The target is a 4Fe-4S ferredoxin-type domain-containing protein. Its site consists mostly of two loop segments, and the binder is an antibody Fv.

Target sequence: MAKVVIDELRCKGCALCTAACPHGLLQLRRTISRQGFFPVELSSDKQDRCTSCALCAQMCPDLAISVFRKKKSE

Starting binder: VH: EVQLVQSGAEVKKPGSSVKVSCKASGGSFYYKWISWVRQAPGQGLEWMGAIFPVIGMTNYAQKFQGRVTITADESTSTAYMELSSLRSEDTAVYYCARAGEKPLELLYWGQGTLVTVSS VL: NFMLTQPHSVSESPGKTVTISCTRSSGSLSYKFLQWYQQRPGSAPTTVIYEGSKRPSGVPDRFSGSIDSSSNSASLTISGLKTEDEADYYCQSSESNSINLVFGGGTKLTVL

The predicted pose of the binder on its target:
């Protein structure tokens, strides 16, 4: 299950979120979306390194990023 | 208004390199894609590659992969295109172009830089 | 990997209407990925149509663009032709699975 989900229909590829990630996990995709932008991606092999801090989502001016995390056991 | 001003014409020998500059003013440079397009005499337009200055991401046309290097300097709002191992077939006018909102829409064009490659 | 094919030249009289075609060899044209450029002799290109039909500020409304999906062809239409419209015209598109911009071969418009 992905911790970070990017809506490529909203993402305009501004790359602000790439600087916001403290782990450097986000990059622009090299293929354009149907909307004509290079959307941001977090590849499936990097999802486990995400700490679900949501700094990327907070930075996104287009509201394209949703961040999820596992519910912790007490 | 957006303006792109390029460096002056150059005459180069085969086997050398050329570096053309493109200074942007009147609008955002850092958050816009900058493309380089060339036009040989009497020929059409040919895309060479582009840069997204904010992250330094470059995309190059396959034909130029290995010979072209596109860079940007945020502090001066200037993009550069360097073409190496020049041949006479590289004689052309070289244009920079800034994208609009979408990276592959060339909305604003520089005046062009003639590069002549001759012995 | 596609080509954009344009007629080599077209001509028409002042005041008349001309249409310049641009046909994509494979894959579909989309308004989101189609531009038209005008290049007057000795000058840099300028953008006259972007996103298939939109005009940048300063481009007169006698310039218009359309796409016919059945023929996979775009059209630049210039009505009320003026002598200043004499130029080369290039279509340009891109492919969503590629990083390349593809230009058409260009069309020389002569206004007689």

All structures and binding effects here are computed, and none is measured. Residues marked heavy or light are the binder's, and all others are the target's. Numbering runs sequentially along each chain rather than following an antibody scheme.

## Heavy 52 and 103

The heavy p.Phe52Tyr + heavy p.Pro103Asn variant is predicted to lose much of the starting design's affinity. Originally, heavy Phe52 in CDR-H2 rests against target Cys14 and Leu28, and heavy Pro103 in CDR-H3 against Phe37 and Phe38. The variant cannot be placed reliably on the target. Polar groups may suit these hydrophobic patches poorly, but neither substitution can be singled out, and both are dropped.

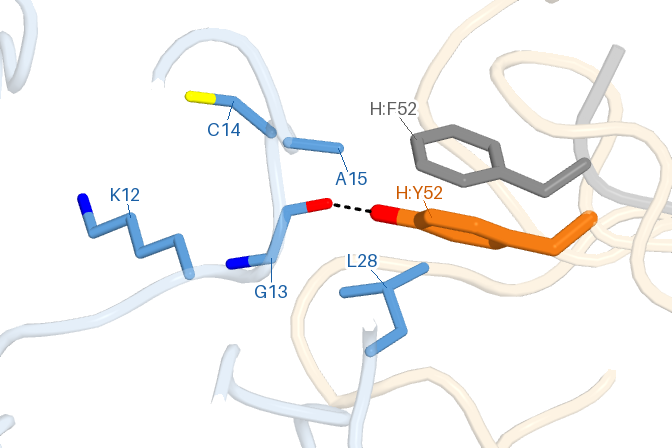
Heavy p.Phe52Tyr near target Cys14 and Leu28, with the old side chain gray, the new one orange and target residues blue. These views use one predicted model apiece and draw its polar contacts as dashes; the description keeps to bonds found in a majority of the models.

## Heavy 104

With heavy p.Leu104Val, the modelled binder holds the target about as tightly as the starting design. The shorter CDR-H3 side chain only grazes target Ile32, where leucine packs, while light Ile99 gains contact with Phe38. These changes may offset each other. Leucine stays.

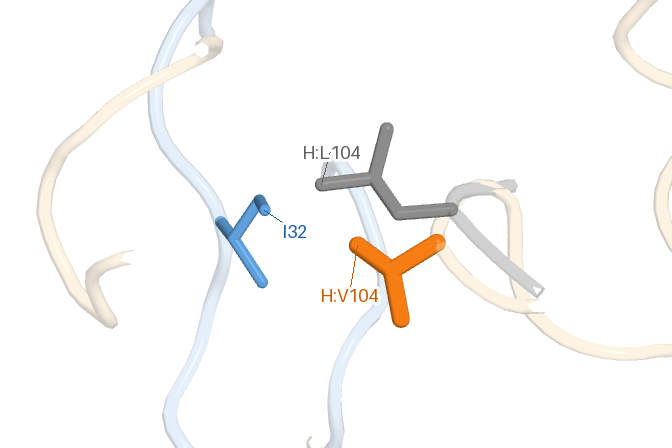
Heavy p.Leu104Val beside target Ile32.

## Heavy 59

For predicted binding, heavy p.Asn59Leu is an improvement over the starting design. This CDR-H2 position trades a hydrogen bond to target Arg30 for packing against Phe38. Covering an aromatic ring is probably worth more here than a polar bond for which water competes. This variant becomes the best design so far.

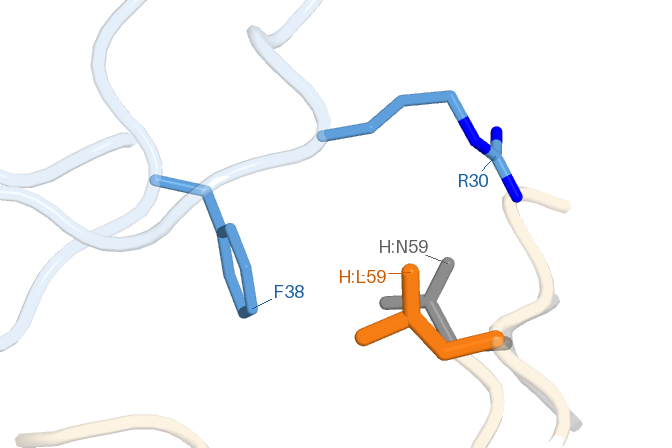
Heavy p.Asn59Leu with target Arg30 and Phe38.

## Heavy 103 and light 99

The heavy p.Pro103Arg + light p.Ile99Pro variant suffers a large loss of predicted affinity. In the best design so far, heavy Pro103 lies against target Phe37 and Phe38, and light Ile99 in CDR-L3 also meets Phe38. The variant's position is too uncertain to assign contacts. A long, charged arginine plausibly fits this aromatic patch badly, although its effect is not isolated. Neither substitution is kept.

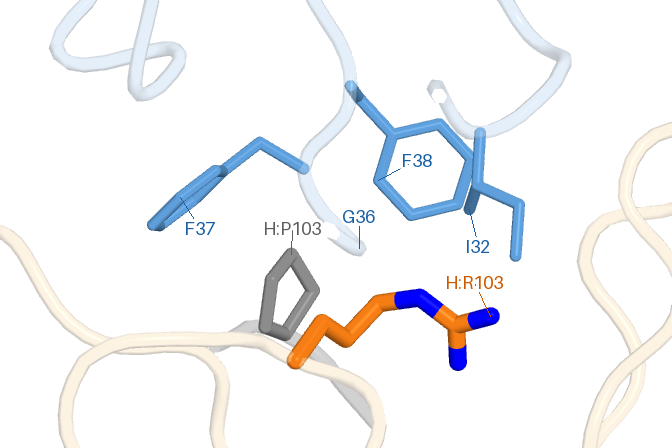
Heavy p.Pro103Arg near target Phe37 and Phe38.

## Heavy 52

With heavy p.Phe52Ile, the binder is expected to bind less tightly. Isoleucine keeps the contact with target Leu28 but loses Cys14, and light Phe33 parts from Arg34. Hydrophobicity alone seems insufficient, since the flat ring bridges two target loops and the smaller, branched side chain does not. Phenylalanine stays.

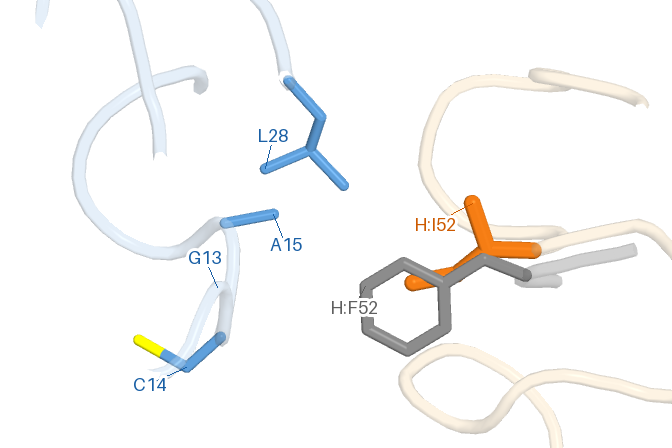
Heavy p.Phe52Ile beside target Cys14 and Leu28.

## Heavy 59 and light 32

In computed binding, heavy p.Leu59Met + light p.Lys32Trp is a step backward from the best design so far. Methionine retains target Phe38 and adds Arg30, and heavy Lys102 gains packing against Gln35. In CDR-L1, however, the hydrogen bond from light Lys32 to Gln35 disappears, and tryptophan merely brushes Arg34. That loss, or methionine's flexibility, may outweigh the added packing. The pair is discarded.

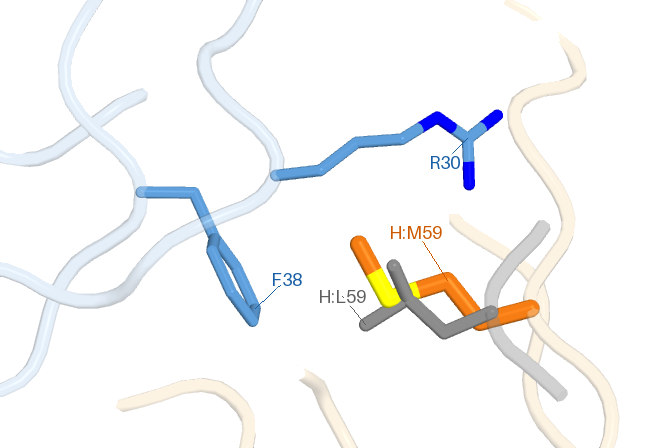
Heavy p.Leu59Met with target Arg30 and Phe38.

## Heavy 102

The heavy p.Lys102Gly variant loses predicted affinity. This CDR-H3 lysine hydrogen-bonds to the backbone of target Gln35 and lies along Gly36 and Phe37, which glycine scarcely reaches. Heavy Pro103 also loses Phe37, and light Asn97 its backbone bond with Ile32, although heavy Met57 gains Phe38. Lysine probably both grips the target loop and steadies its neighbours, and it is retained.

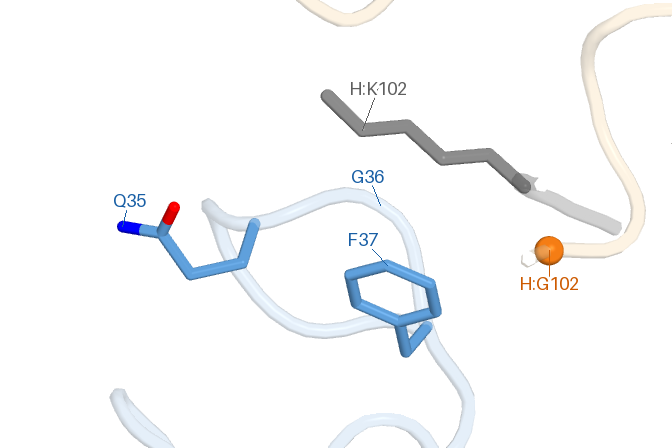
Heavy p.Lys102Gly beside target Gln35, Gly36 and Phe37.

## Light 33

With light p.Phe33Tyr, the binder is predicted to bind about as tightly. The CDR-L1 ring still meets target Ile32, Arg34 and Gly36, and now hydrogen-bonds to the backbone of Ser33 and Arg34. Heavy Leu104 gains Phe38, and light Ile99 gains Arg30. The new bonds may only repay the cost of stripping water from the polar groups. The substitution is not adopted.

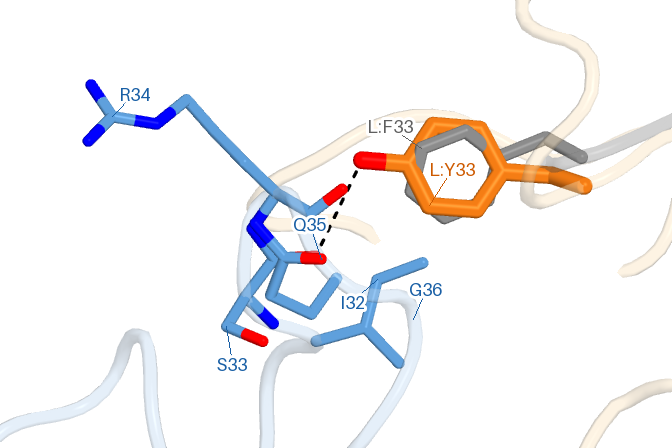
Light p.Phe33Tyr along target Ile32 to Gly36.

## Light 33 and 96

For modelled binding, light p.Phe33Ile + light p.Ser96Tyr improves on the best design so far. Light Ile33 keeps target Ile32 and Gly36 but gives up Arg34. In CDR-L3, light Tyr96 covers Ser33 and Arg34, where serine meets only Arg34, and light Ile99 picks up Arg30. An aromatic ring may cover this loop better from CDR-L3, but the credit belongs to the pair. Both are carried forward.

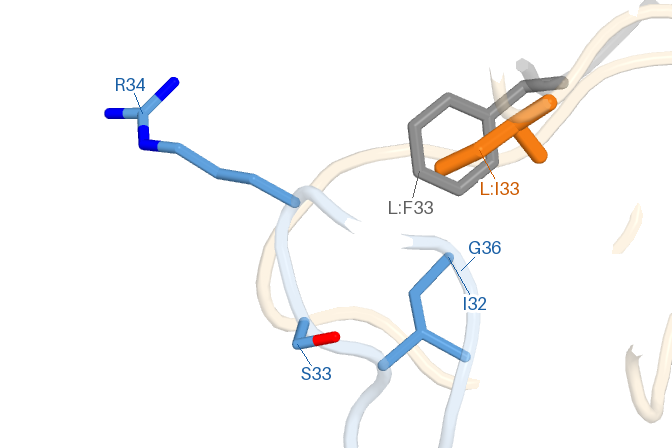
Light p.Phe33Ile with target Ile32, Ser33, Arg34 and Gly36.

## Heavy 59 and light 97

The heavy p.Leu59Trp + light p.Asn97Thr variant drops sharply in computed affinity. Heavy Leu59 at this stage touches target Arg30 and Phe38, whereas tryptophan keeps only Arg30. Light Asn97 shares a backbone-to-backbone hydrogen bond with Ile32, whereas threonine just skims Thr31.

Heavy Tyr31 gains Leu16, but the bonds from heavy Thr58 to Arg30 and light Lys32 to Gln35 vanish, as does the contact of light Ile33 with Gly36. Such scattered changes suggest that the interface shifts. Neither substitution is kept.

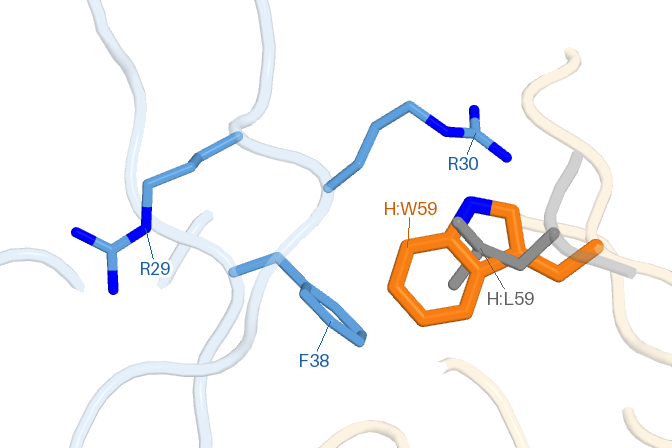
Heavy p.Leu59Trp near target Arg29, Arg30 and Phe38.

## Heavy 102 and light 96

With heavy p.Lys102Gly + light p.Tyr96Ser, the binder is expected to bind far less tightly. Glycine gives up lysine's hold on target Gln35 to Phe37, while serine abandons Ser33 and Arg34 for faint contact with Thr31 and Ile32. Heavy Pro103 gains Gly36, but heavy Leu104 loses Ile32 and light Lys32 its bond to Gln35. Shrinking both side chains probably leaves this loop poorly supported. The pair is dropped.

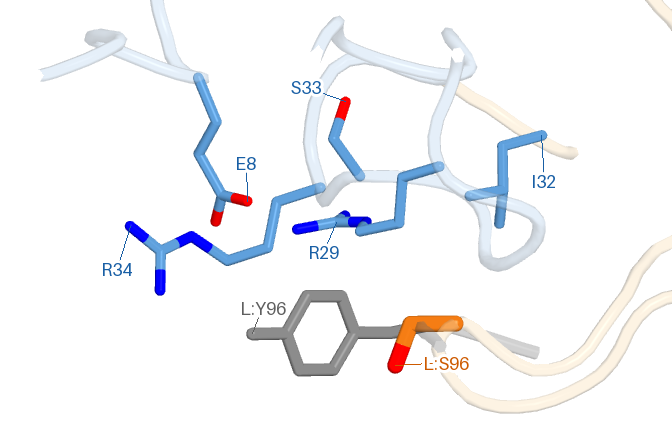
Light p.Tyr96Ser near target Ile32, Ser33 and Arg34.

## Heavy 57 and 102

In predicted binding, heavy p.Met57Phe + heavy p.Lys102Gly is a large step backward. Phenylalanine in CDR-H2 meets target Leu28 and Arg30, as methionine does. Glycine again loses the grip on Gln35 to Phe37, light Lys32 loses its bond to Gln35, and light Ile33 leaves Ile32 and Gly36. The drop exceeds that for glycine alone, so the ring may add a penalty, although the parent designs differ. Neither substitution is adopted.

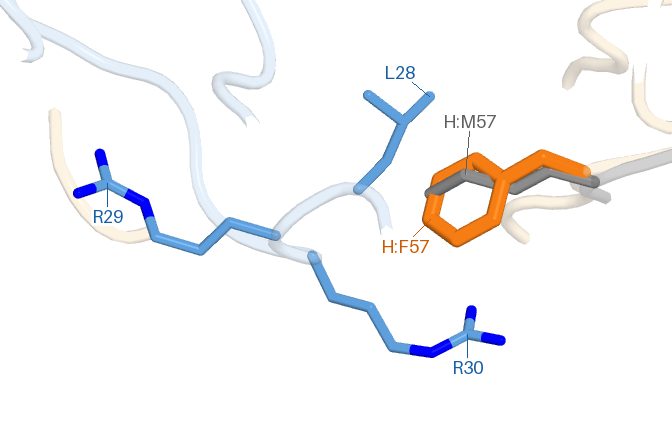
Heavy p.Met57Phe beside target Leu28, Arg29 and Arg30.

## Light 98 and 99

The light p.Ser98Ala + light p.Ile99Pro variant gains predicted affinity. Light Ser98 grazes target Thr31 and Ile32, and alanine is similarly marginal at Arg30 and Thr31. Proline hardly reaches Arg30, where isoleucine packs. Heavy Leu104 also loses Ile32, and light Ile33 loses Gly36.

The contacts do not explain the gain, though proline may stiffen CDR-L3 in a useful shape. Its presence here also points to heavy Arg103 as the likelier problem in their earlier pairing. Both light substitutions are carried forward.

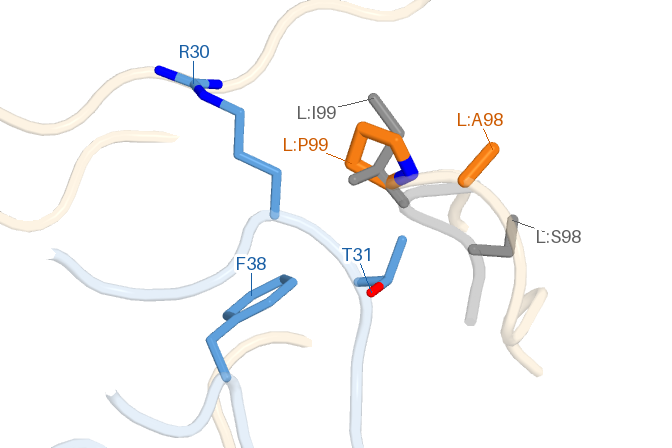
Light p.Ser98Ala + light p.Ile99Pro with target Arg30, Thr31 and Phe38.

## Heavy 101

With heavy p.Glu101Asp, modelled binding is about as tight as before. Heavy Glu101 forms a salt bridge with target Lys12 in the starting design, but in the best design so far it only brushes Phe37, as does aspartate. The acid's length seems to matter little here. Glutamate stays.

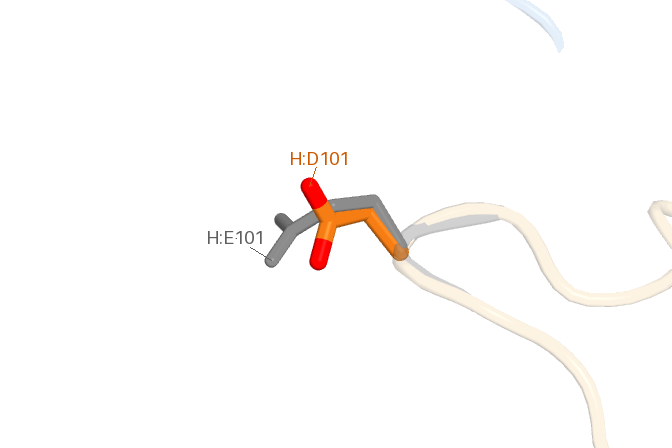
Heavy p.Glu101Asp, with no target residue near enough to draw.

## Heavy 102 and light 32

For computed binding, heavy p.Lys102Gly + light p.Lys32Leu falls far behind the best design so far. Leucine preserves the packing of light Lys32 against target Gln35. Glycine forfeits the bond to the Gln35 backbone and most contact with Gly36 and Phe37, and light Tyr96 loses Ser33 and Arg34. This fits the other heavy Gly102 variants, though leucine may contribute. Both lysines stay.

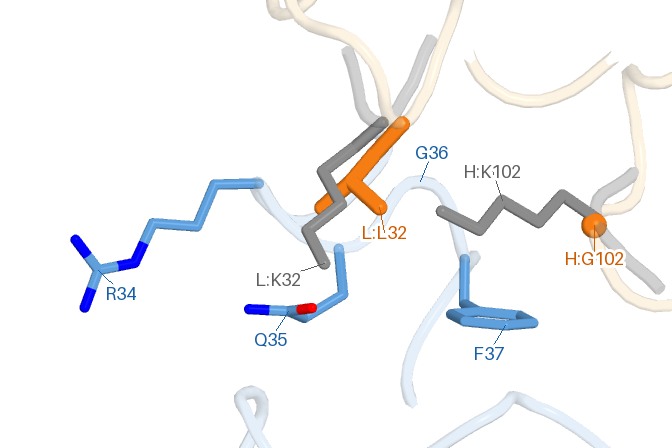
Heavy p.Lys102Gly + light p.Lys32Leu along target Arg34 to Phe37.

## Heavy 58 and light 94

The heavy p.Thr58Ala + light p.Ser94Arg variant is predicted to lose a great deal of affinity. The backbone hydrogen bond from heavy Thr58 to target Arg30 gives way to a glancing contact. Arginine in CDR-L3 presses against Ile32, which serine scarcely meets, and heavy Tyr31 gains Leu16, but light Tyr96 loses Ser33. Threonine may help shape CDR-H2, or the added bulk and charge may disturb an arginine-rich target loop. Neither substitution is kept.

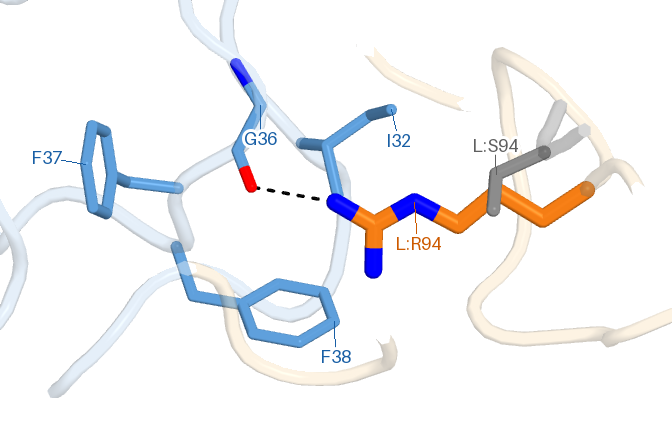
Light p.Ser94Arg near target Ile32, Gly36, Phe37 and Phe38.

## The resulting design

The best design overall carries heavy p.Asn59Leu + light p.Phe33Ile + light p.Ser96Tyr + light p.Ser98Ala + light p.Ile99Pro. It is predicted to bind far better than the starting design, and its interface is modelled with confidence.

Final binder: VH: EVQLVQSGAEVKKPGSSVKVSCKASGGSFYYKWISWVRQAPGQGLEWMGAIFPVIGMTLYAQKFQGRVTITADESTSTAYMELSSLRSEDTAVYYCARAGEKPLELLYWGQGTLVTVSS VL: NFMLTQPHSVSESPGKTVTISCTRSSGSLSYKILQWYQQRPGSAPTTVIYEGSKRPSGVPDRFSGSIDSSSNSASLTISGLKTEDEADYYCQSSEYNAPNLVFGGGTKLTVL

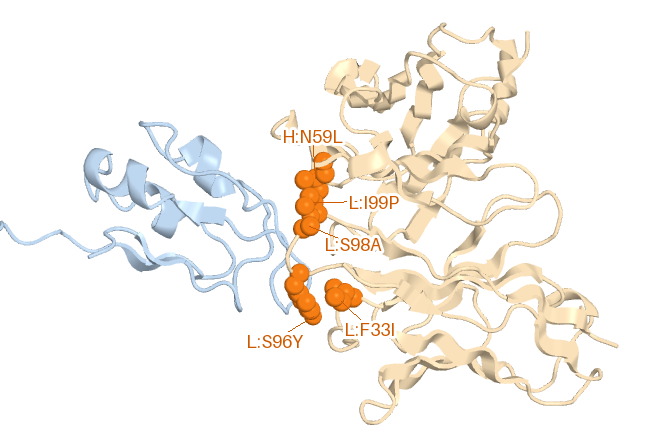
The whole final complex, with the target pale blue, the binder pale orange and side chains that differ from the start as orange spheres.

## What the target wants

The predictions favor hydrophobic cover for target Phe37 and Phe38, supplied together by heavy Trp33, Leu59, Pro103 and Leu104. They also favor a phenylalanine at heavy 52 bridging Cys14 and Leu28, with heavy Ile55 and heavy Met57 sharing Leu28.

Along the target loop from Arg30 to Phe37, they favor a long hydrogen-bond donor, lysine, at heavy 102, and designs that retain the heavy Thr58 backbone bond. On the light chain, the support is for pairs: light Ile33 with light Tyr96, and light Ala98 with light Pro99.

The clearest choices to avoid are glycine at heavy 102 and isoleucine at heavy 52. Polar or charged residues at heavy 103, tryptophan at heavy 59 and arginine at light 94 are suspect, but are seen only in combinations. Extra contacts or hydrogen bonds do not by themselves ensure tighter predicted binding.